# Editing a minibinder against an Hpt domain-containing protein

The target was an Hpt domain-containing protein from Hyphomicrobium sp.

Target sequence: MERGSSDVEFSGENYGGATAYTPCVSTGVQPIDRKHLARYTQGDRALEIEVLGLFLEQLPKSVDALRLALSDQDWLRAAHTIKGSSRCVGAWRLARMGEQAERLGGITNRRARIEAVLRIEEAAEEARAFIVELTSSP

Starting binder sequence: SAAERVLKLIRKYAKTTGNGEYRELAESFEKALEEIENSDLSEEEKREKRKREAFQAFQMIYDIYNN

Co-folded model of the target and the binder:
């Protein structure tokens, strides 16, 4: 049923960073847009892997900073960092979650902030699992 | 290393695009790496700090490219 139409459900409301309206079955957008990353690394596979490794080392720190933020300023800074780093490596869903969290800055809505952190944690784990799989195989 | 590869990439962008922001980024990144090397940090702390600097420099490539 879900595969009855190869493009039936657009998961990323918009632009996973590849092309507009390039839908995948269900959520077929991969957690990392490797074509995007290859553009900036100019096809250097070793550099792609190192950059993704650096991303995985910094990402938990940024997520922790977001979760533990005690001021709107700290919240905005953490959300902005997550958005920027995710866009950089082509983690479009995570970048969208970071942007949504960034838009919450300046508004003290505890429930919305908790939900934003949970969505970011889910997207971050998805990205992490993909990168681990990608880099553990020749 | 990641830092060396990122620095090489920045220099390539500076050369191929002629955009001075890449040259400035390379110079700033080199200076940051020298400061880390000359610091009193342990080798493990230096390695961690170099990684952070390398990722930030790579993010700046993205920022310059898309400004």
């Amino acid at each position: 049923m879900e595969r009855g139409s190869s493009d039936v459900e657009f998961s990323g409301e918009n632009y996973g960073g590849a092309t507009a309206y390039t839908p995948c079955v269900s959520t077929g957008v991969q957690p990392i847009d490797r074509k995007h990353l290859a553009r900036y690394t100019q096809g250097d596979r070793a550099l792609e892997i190192e950059v993704l490794g650096l991303f995985l080392e910094q990402l938990p720190k940024s997520v922790d900073a977001l979760r533990l933020a005690l001021s709107d300023q700290d919240w905005l800074r953490a959300a902005h960092t997550i958005k920027g780093s995710s866009r950089c490596v082509g983690a479009w869903r995570l970048a969208r979650m970071g942007e949504q969290a960034e838009r919450l800055g300046g508004i003290t809505n505890r429930r919305a902030r908790i939900e934003a952190v949970l969505r970011i944690e889910e997207a971050a784990e998805e990205a992490r699992a993909f990168i681990v799989e990608l880099t553990s195989s020749p | 290393s990641a830092a060396e590869r990122v620095l090489k990439l920045i220099r390539k962008y500076a050369k191929t695009t002629g955009n001075g922001e890449y040259r400035e980024l390379a110079e700033s990144f080199e200076k940051a790496l020298e400061e880390i090397e000359n610091s009193d940090l342990s080798e493990e702390e230096k390695r961690e700090k170099r990684k952070r600097e390398a990722f930030q420099a790579f993010q700046m490539i993205y920022d310059i490219y898309n400004n």

All structures and binding changes here came from computational prediction, not from lab measurements.

## Asn66 to Asp

Changing Asn66 to Asp, in the binder's third helix, reduced predicted binding. Asn66 had formed a hydrogen bond with target Tyr40, whereas Asp only grazed that residue. Asparagine can donate a hydrogen bond and charged aspartate cannot, which may explain the loss. The starting sequence remained the working design.

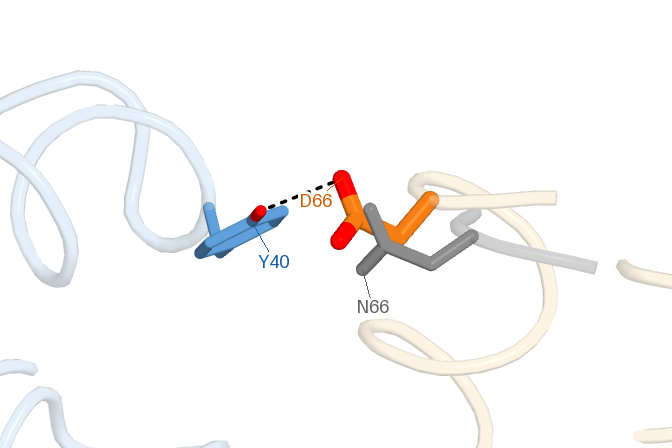
Asn66 to Asp beside target Tyr40, with the old side chain in gray, the new one in orange and the target's residue in blue. The close-ups each come from a single predicted structure, whose polar contacts are dashed; a bond that most other predictions lack is treated as absent in the text.

## Lys12 to His

The variant with Lys12 to His, in the first helix, underperformed in silico. Histidine still rested against Gln42, in a target loop, but lacked lysine's hydrogen bond to it. Binder Tyr13 picked up a hydrogen bond to Gln42 while binder Leu9 lost contact with it, apparently a poor exchange overall.

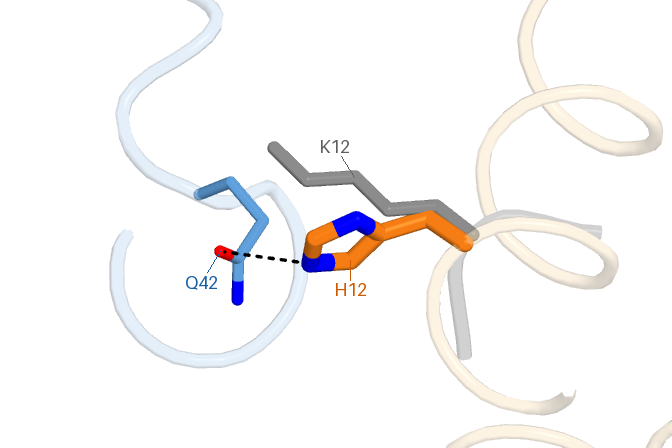
Lys12 to His, shown with target Gln42.

## Gln59 to Asn, Tyr62 to Trp and Tyr65 to Trp

Together, Gln59 to Asn, Tyr62 to Trp and Tyr65 to Trp were far inferior by the score. Both tryptophans kept the tyrosines' partners, and Asn59 hydrogen-bonded to the backbone of target Ser85 while leaving Cys88. Elsewhere on the third helix, binder Phe55 lost target Val89, and binder Phe58 lost target Leu37 and Tyr40. Larger rings may have unseated the helix, though no single edit can be blamed.

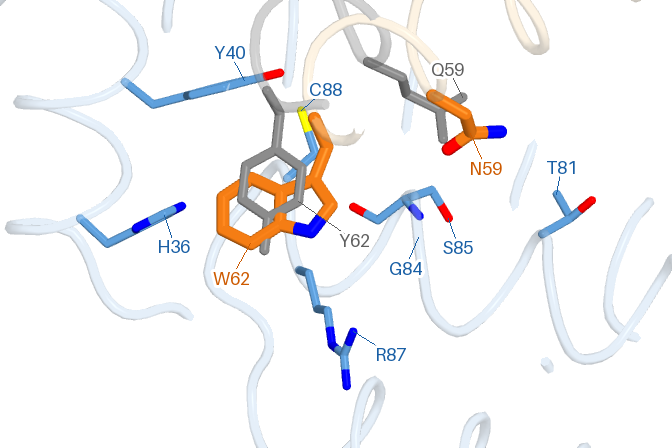
Tyr62 to Trp and Gln59 to Asn among target His36, Tyr40, Ser85, Arg87 and Cys88.

## Gln59 to Tyr

Predicted binding improved with Gln59 to Tyr. Glutamine had lain against target Ser85 and Cys88, and tyrosine lay against Gly84 and Cys88. Glycine leaves a helix surface exposed, which plausibly suited a flat ring. Binder Glu48 also gained a salt bridge to target Lys61, and binder Arg5 shifted from target Leu47 to Glu50. This variant became the working design.

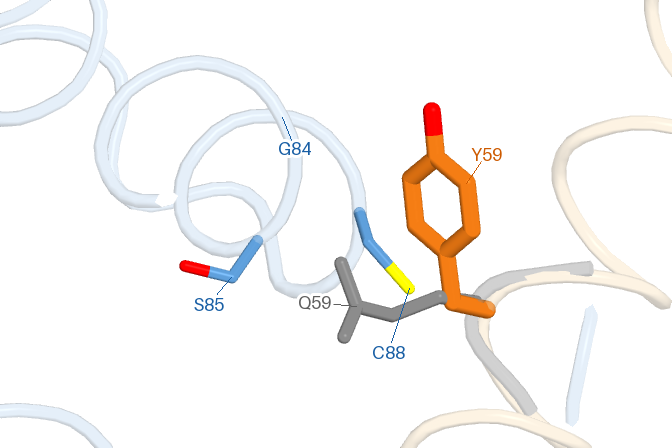
Gln59 to Tyr next to target Gly84, Ser85 and Cys88.

## Leu9 to Tyr

Leu9 to Tyr, in the first helix, was predicted to destabilize the complex. Tyrosine kept leucine's contacts with target Gln42 and Leu47 and added Thr41. However, binder Lys12 let go of Gln42, and binder Tyr13 lost its hydrogen bond to the backbone of target Tyr40. The large ring may have displaced its neighbors without supplying a hydrogen bond of its own.

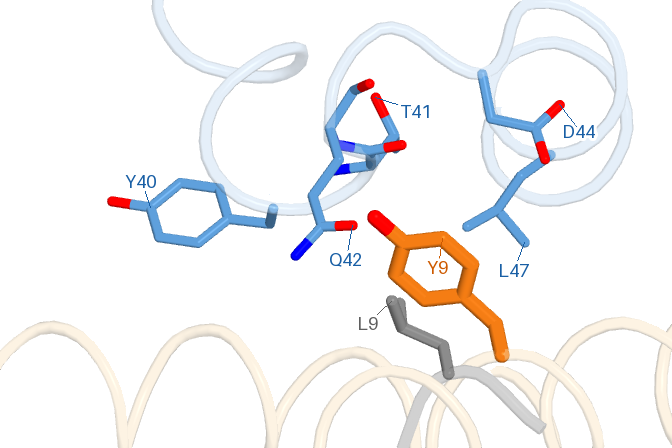
Leu9 to Tyr near target Tyr40, Thr41, Gln42 and Leu47.

## Tyr13 to Leu, Tyr62 to Lys and Tyr65 to His

Combining Tyr13 to Leu, Tyr62 to Lys and Tyr65 to His sharply reduced predicted binding. Leu13 could not keep tyrosine's hydrogen bonds to the target backbone at Arg39 and Tyr40. Tyr62 had nestled among target His36, Tyr40, Arg87 and Cys88, whereas lysine leaned only on Tyr40 and hydrogen-bonded to the Arg87 backbone. His65 stayed against Tyr40 and hydrogen-bonded to Arg39. With binder Lys12 and Asn66 also losing hydrogen bonds, this variant alone could not identify the cause.

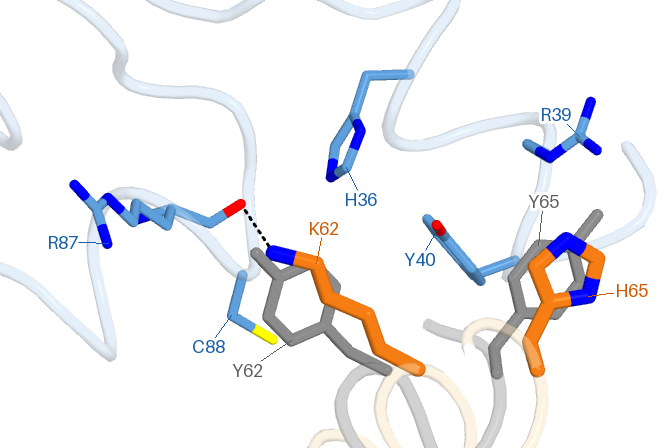
Tyr62 to Lys and Tyr65 to His with target His36, Arg39, Tyr40, Arg87 and Cys88.

## Leu9 to Val, Phe55 to Tyr and Phe58 to Glu

A variant carrying Leu9 to Val, Phe55 to Tyr and Phe58 to Glu greatly underperformed in silico. Binder Phe55 had sat against the target's Leu54, Phe55, Ser85 and Val89, and binder Phe58 against its Leu37, Tyr40, Thr41, Val51 and Cys88. The binder now adopted a different pose, with Tyr55 and Glu58 at target Gln58 and Val9 at target Glu50, Val51 and Leu54. Burying a carboxylate in a largely nonpolar patch is costly, so Glu58 was a likely contributor, although it was not tested alone.

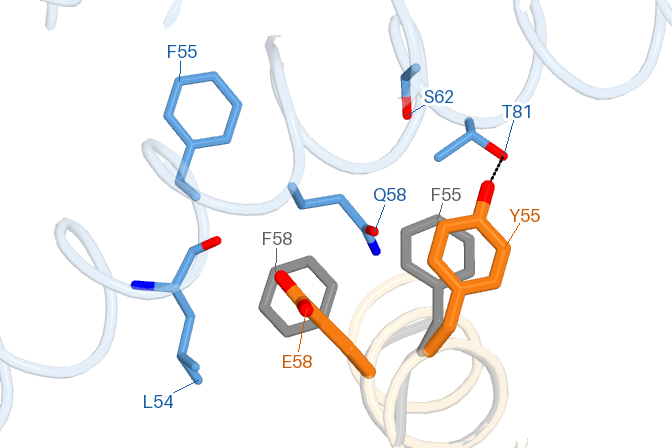
Phe58 to Glu and Phe55 to Tyr near target Leu54, Phe55 and Gln58, with the old binder laid onto the new pose.

## Lys12 to Tyr

Lys12 to Tyr was much inferior to the working design by the score. Like lysine, tyrosine both touched target Gln42 and hydrogen-bonded to it, so the local contacts did not explain the drop. Farther away, binder Ala2 lost target Leu54, and the salt bridge from binder Glu48 to target Lys61 disappeared.

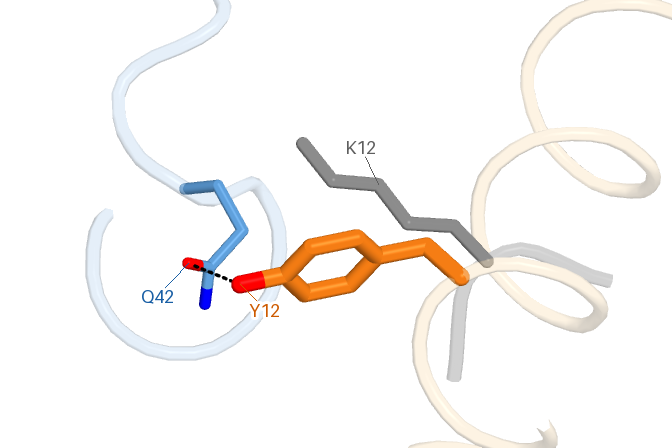
Lys12 to Tyr alongside target Gln42.

## Leu9 to His

With Leu9 to His, the binder outperformed the working design in silico. Histidine touched target Thr41, Gln42 and Leu47, as tyrosine had, but also hydrogen-bonded to the backbone of Tyr40. Binder Lys12 again released Gln42, so that loss alone was unlikely to explain the tyrosine result. A compact ring able to satisfy a backbone polar group seemed to suit this spot. His9 was carried forward with Tyr59.

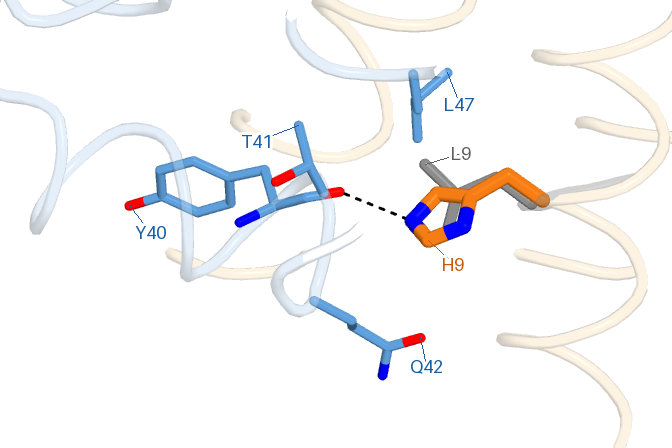
Leu9 to His among target Tyr40, Thr41, Gln42 and Leu47, with the old binder superimposed on the new pose.

## Arg5 to Ile, Glu35 to Asp and Glu48 to Asp

Predicted binding was essentially unchanged by Arg5 to Ile, Glu35 to Asp and Glu48 to Asp. Ile5 kept arginine's contacts with target Leu47 and Glu50 but not Ala46, suggesting that a positive charge was dispensable there. Binder position 35, in the second helix, had no lasting contact with the target, and position 48 only brushed target Lys61 with either acid. The edits were not kept.

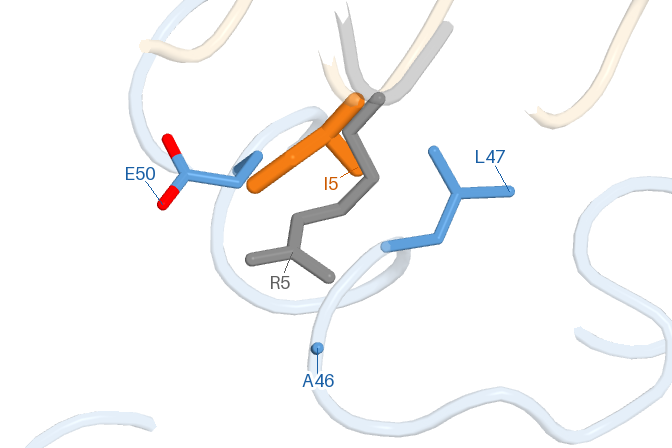
Arg5 to Ile beside target Ala46, Leu47 and Glu50.

## Tyr13 to Leu, Lys51 to Arg and Tyr65 to His

The combination of Tyr13 to Leu, Lys51 to Arg and Tyr65 to His was predicted to stabilize the complex, and it became the working design. Arg51 preserved lysine's salt bridge to target Glu57 and its contact with Leu54. Leu13 stayed against target Gln42 but gave up a hydrogen bond to the Arg39 backbone, while His65 remained on target Tyr40. Binder Phe55 additionally reached target Gln58.

These modest changes did not reveal which edit helped. Since Leu13 and His65 were acceptable here, Tyr62 to Lys looked the likelier problem in their earlier combination, although that binder also lacked His9.

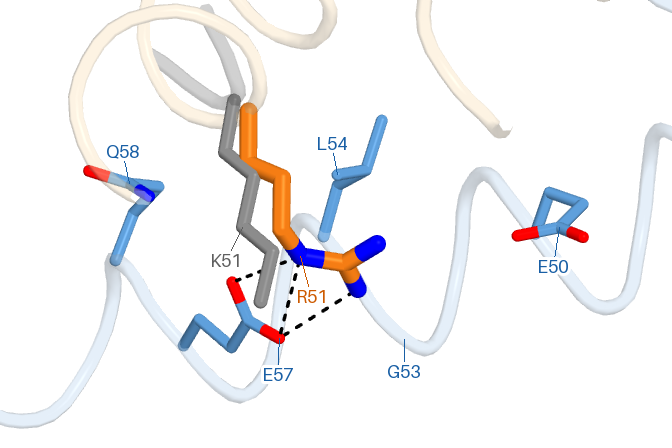
Lys51 to Arg with target Glu50, Leu54, Glu57 and Gln58.

## Leu13 to Met

Leu13 to Met was about level with the working design by the score. Both side chains rested on target Gln42, and the more flexible methionine found no new partner. Leucine stayed.

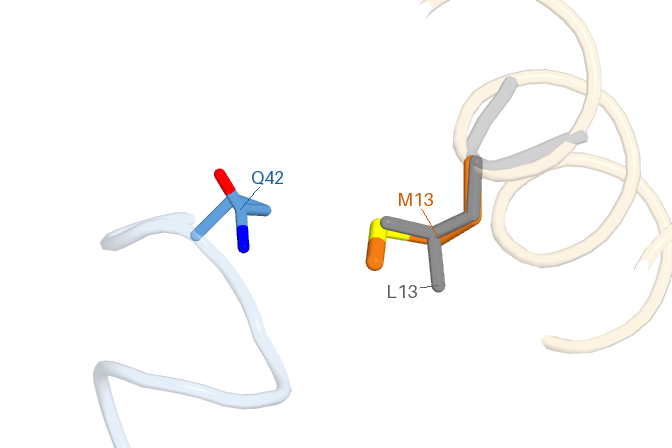
Leu13 to Met next to target Gln42.

## Ala2 to Leu

At the start of the first helix, Ala2 to Leu greatly reduced predicted binding. Both residues touched target Glu50 and Leu54, so the contacts offered no explanation. One possibility is that this end of the helix lay too close to the target to hold much more than a methyl group comfortably.

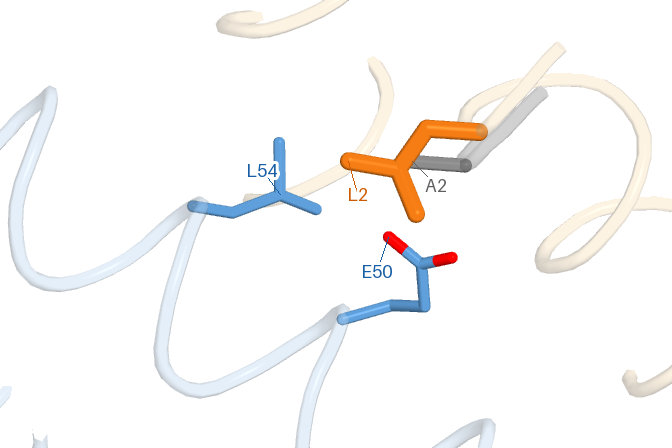
Ala2 to Leu beside target Glu50 and Leu54.

## Arg52 to Ala

Trimming Arg52 to Ala, in the third helix, made little difference in silico. Contact with target Gln58 nearly vanished, while binder Ala54 gained contact with target Leu54. Either the arginine contributed little or the new packing compensated. The working design kept Arg52.

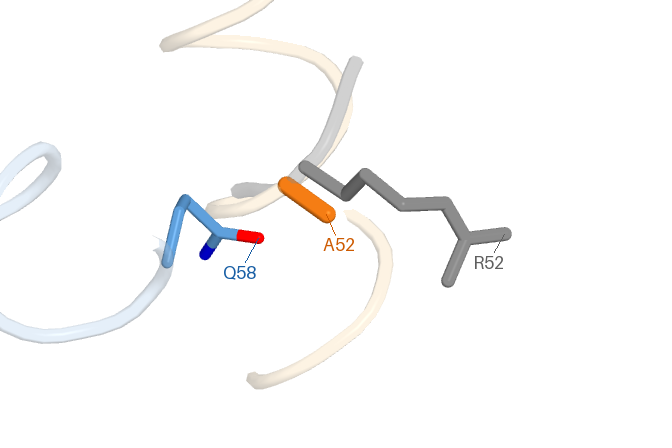
Arg52 to Ala, shown with target Gln58.

## Leu13 to Ile

Leu13 to Ile left predicted binding about the same and was not adopted. Isoleucine, which branches closer to the backbone, only skimmed target Gln42 where leucine had rested against it. Together with the methionine result, this suggested that exact shape mattered little here.

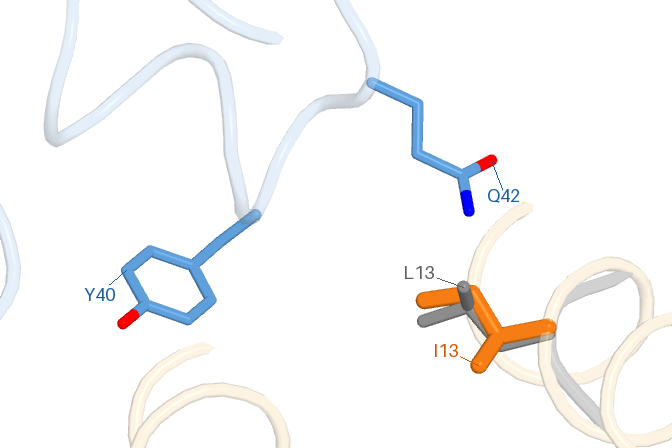
Leu13 to Ile near target Tyr40 and Gln42, with the old binder overlaid on the new pose.

## Ile61 to Ala

Ile61 to Ala, in the third helix, was predicted to destabilize the complex strongly. Isoleucine had pressed against target Tyr40, whereas alanine hydrogen-bonded to it through the binder's backbone. Binder His9 also rearranged, exchanging its bond to the Tyr40 backbone for one to the side chain and leaving target Thr41 and Gln42. The isoleucine's bulk probably supported Tyr40 in a way that new hydrogen bonds could not replace.

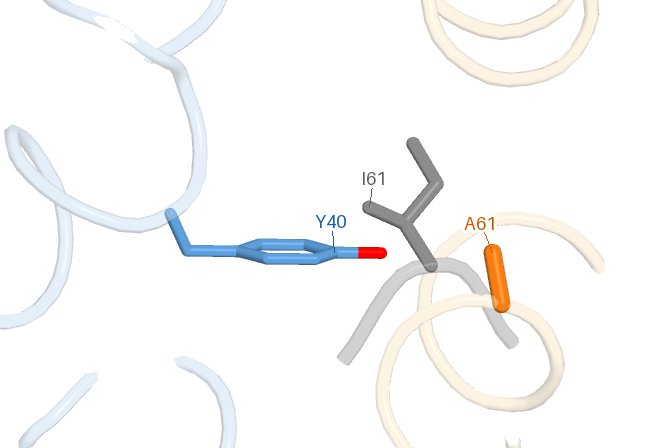
Ile61 to Ala alongside target Tyr40.

## Phe55 to His, Phe58 to Tyr and His65 to Arg

The score placed the variant with Phe55 to His, Phe58 to Tyr and His65 to Arg far below the working design. His55 lost the target's Phe55, Ser85 and Val89, and Tyr58 lost its Leu37, Tyr40 and Thr41. Arg65 hydrogen-bonded to the backbone of target Arg39 but brought like charges together. Both the more polar rings and the repulsion could have contributed.

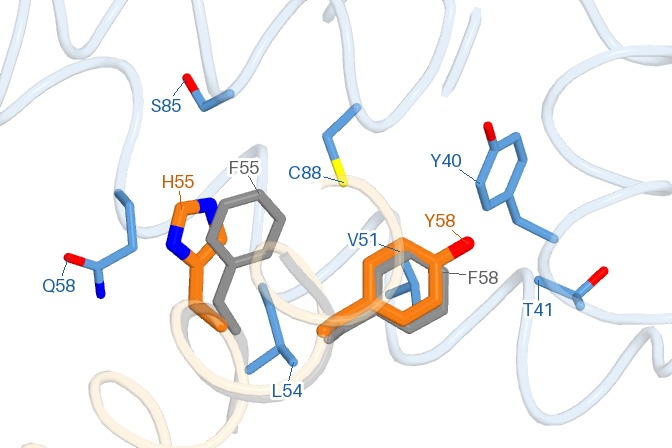
Phe58 to Tyr and Phe55 to His among target Tyr40, Val51, Leu54, Gln58, Ser85 and Cys88.

## Lys12 to Ala, Tyr62 to Leu and Asn66 to His

Lys12 to Ala, Tyr62 to Leu and Asn66 to His together underperformed by a wide margin in silico. Lys12 had only a glancing contact with target Gln42 to lose, and His66 preserved the hydrogen bond to target Tyr40. Leu62 kept target Tyr40 and Cys88 but no longer reached His36 or Arg87. The missing aromatic ring was therefore a plausible, unproven cause, though binder Leu13 also slipped off Gln42.

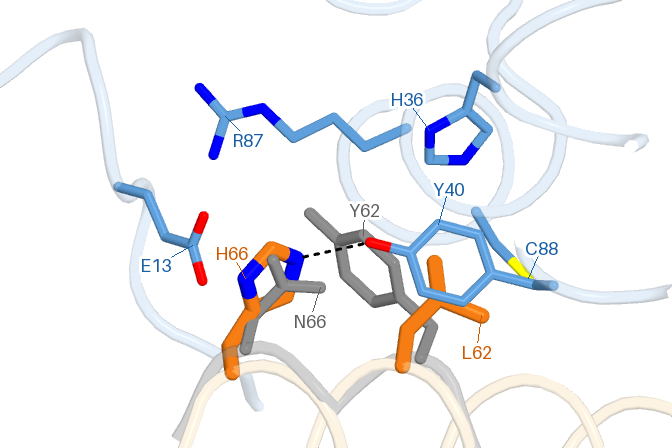
Tyr62 to Leu and Asn66 to His near target His36, Tyr40, Arg87 and Cys88, with the old binder laid onto the new pose.

## Arg51 to Ala, Phe58 to Leu and Tyr59 to Leu

Predicted binding was much reduced by Arg51 to Ala, Phe58 to Leu and Tyr59 to Leu. Ala51 gave up the salt bridge to target Glu57. Leu58 retained target Tyr40 and Val51 but lost Leu37, Thr41 and Cys88, and Leu59 traded target Gly84 for Ser85. Binder Phe55 also lost target Val89. Each edit shrank a side chain on the third helix, and their individual costs could not be separated.

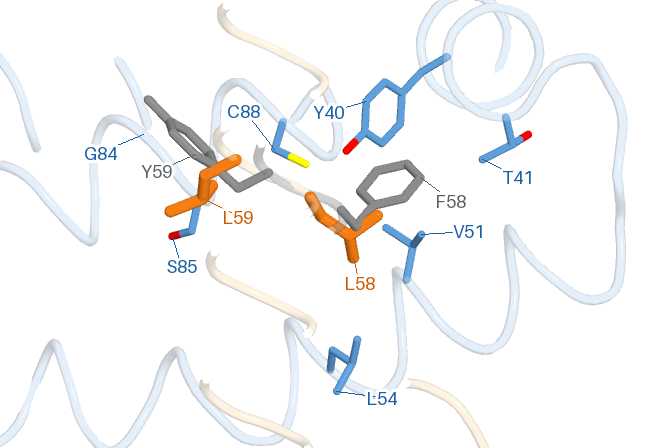
Phe58 to Leu and Tyr59 to Leu with target Tyr40, Thr41, Val51, Gly84, Ser85 and Cys88.

## The final design and what the predictions favor

The best design carried Gln59 to Tyr, Leu9 to His, Tyr13 to Leu, Lys51 to Arg and Tyr65 to His. It was far superior to the starting binder by the score, and its interface was predicted with confidence.

Final binder sequence: SAAERVLKHIRKLAKTTGNGEYRELAESFEKALEEIENSDLSEEEKREKRRREAFQAFYMIYDIHNN

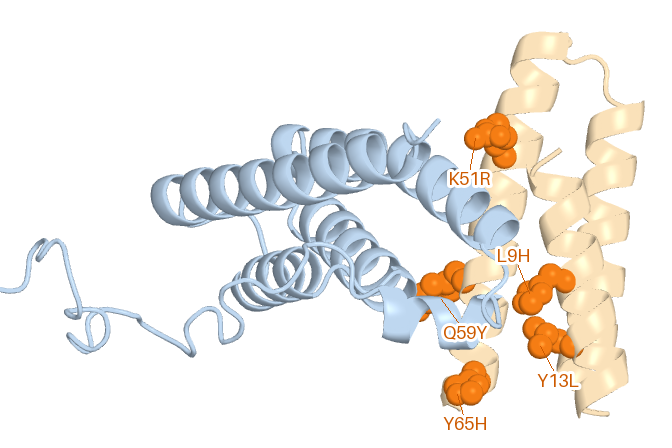
The whole final complex, with the target in pale blue, the binder in pale orange and the side chains that differ from the start as orange spheres.

The predictions favored an aromatic face on the binder's third helix. Binder Phe55 and Phe58 covered the nonpolar patch formed by target Leu37, Val51, Leu54, Phe55, Cys88 and Val89. Binder Tyr59 lay over target Gly84, and binder Tyr62 spanned target His36, Tyr40, Arg87 and Cys88. Every variant that altered binder position 55, 58 or 62 fared far worse, though always with other edits present.

Target Tyr40 was the other focus. Around it, the predictions favored a binder with hydrophobic bulk at Ile61, a neutral hydrogen-bonding group at Asn66 and a compact polar ring at His9 that reached the target backbone, with His65 adding contact. At the edge of the nonpolar patch, a long positive side chain at binder position 51 paired with target Glu57.

The modelled results argued against enlarging binder Ala2 to leucine, putting tyrosine at position 9, replacing Lys12 with a ring, trimming Ile61 or placing an acid at position 66. Binder positions 5, 13, 35, 48 and 52 tolerated substitutions and appeared to offer the most freedom.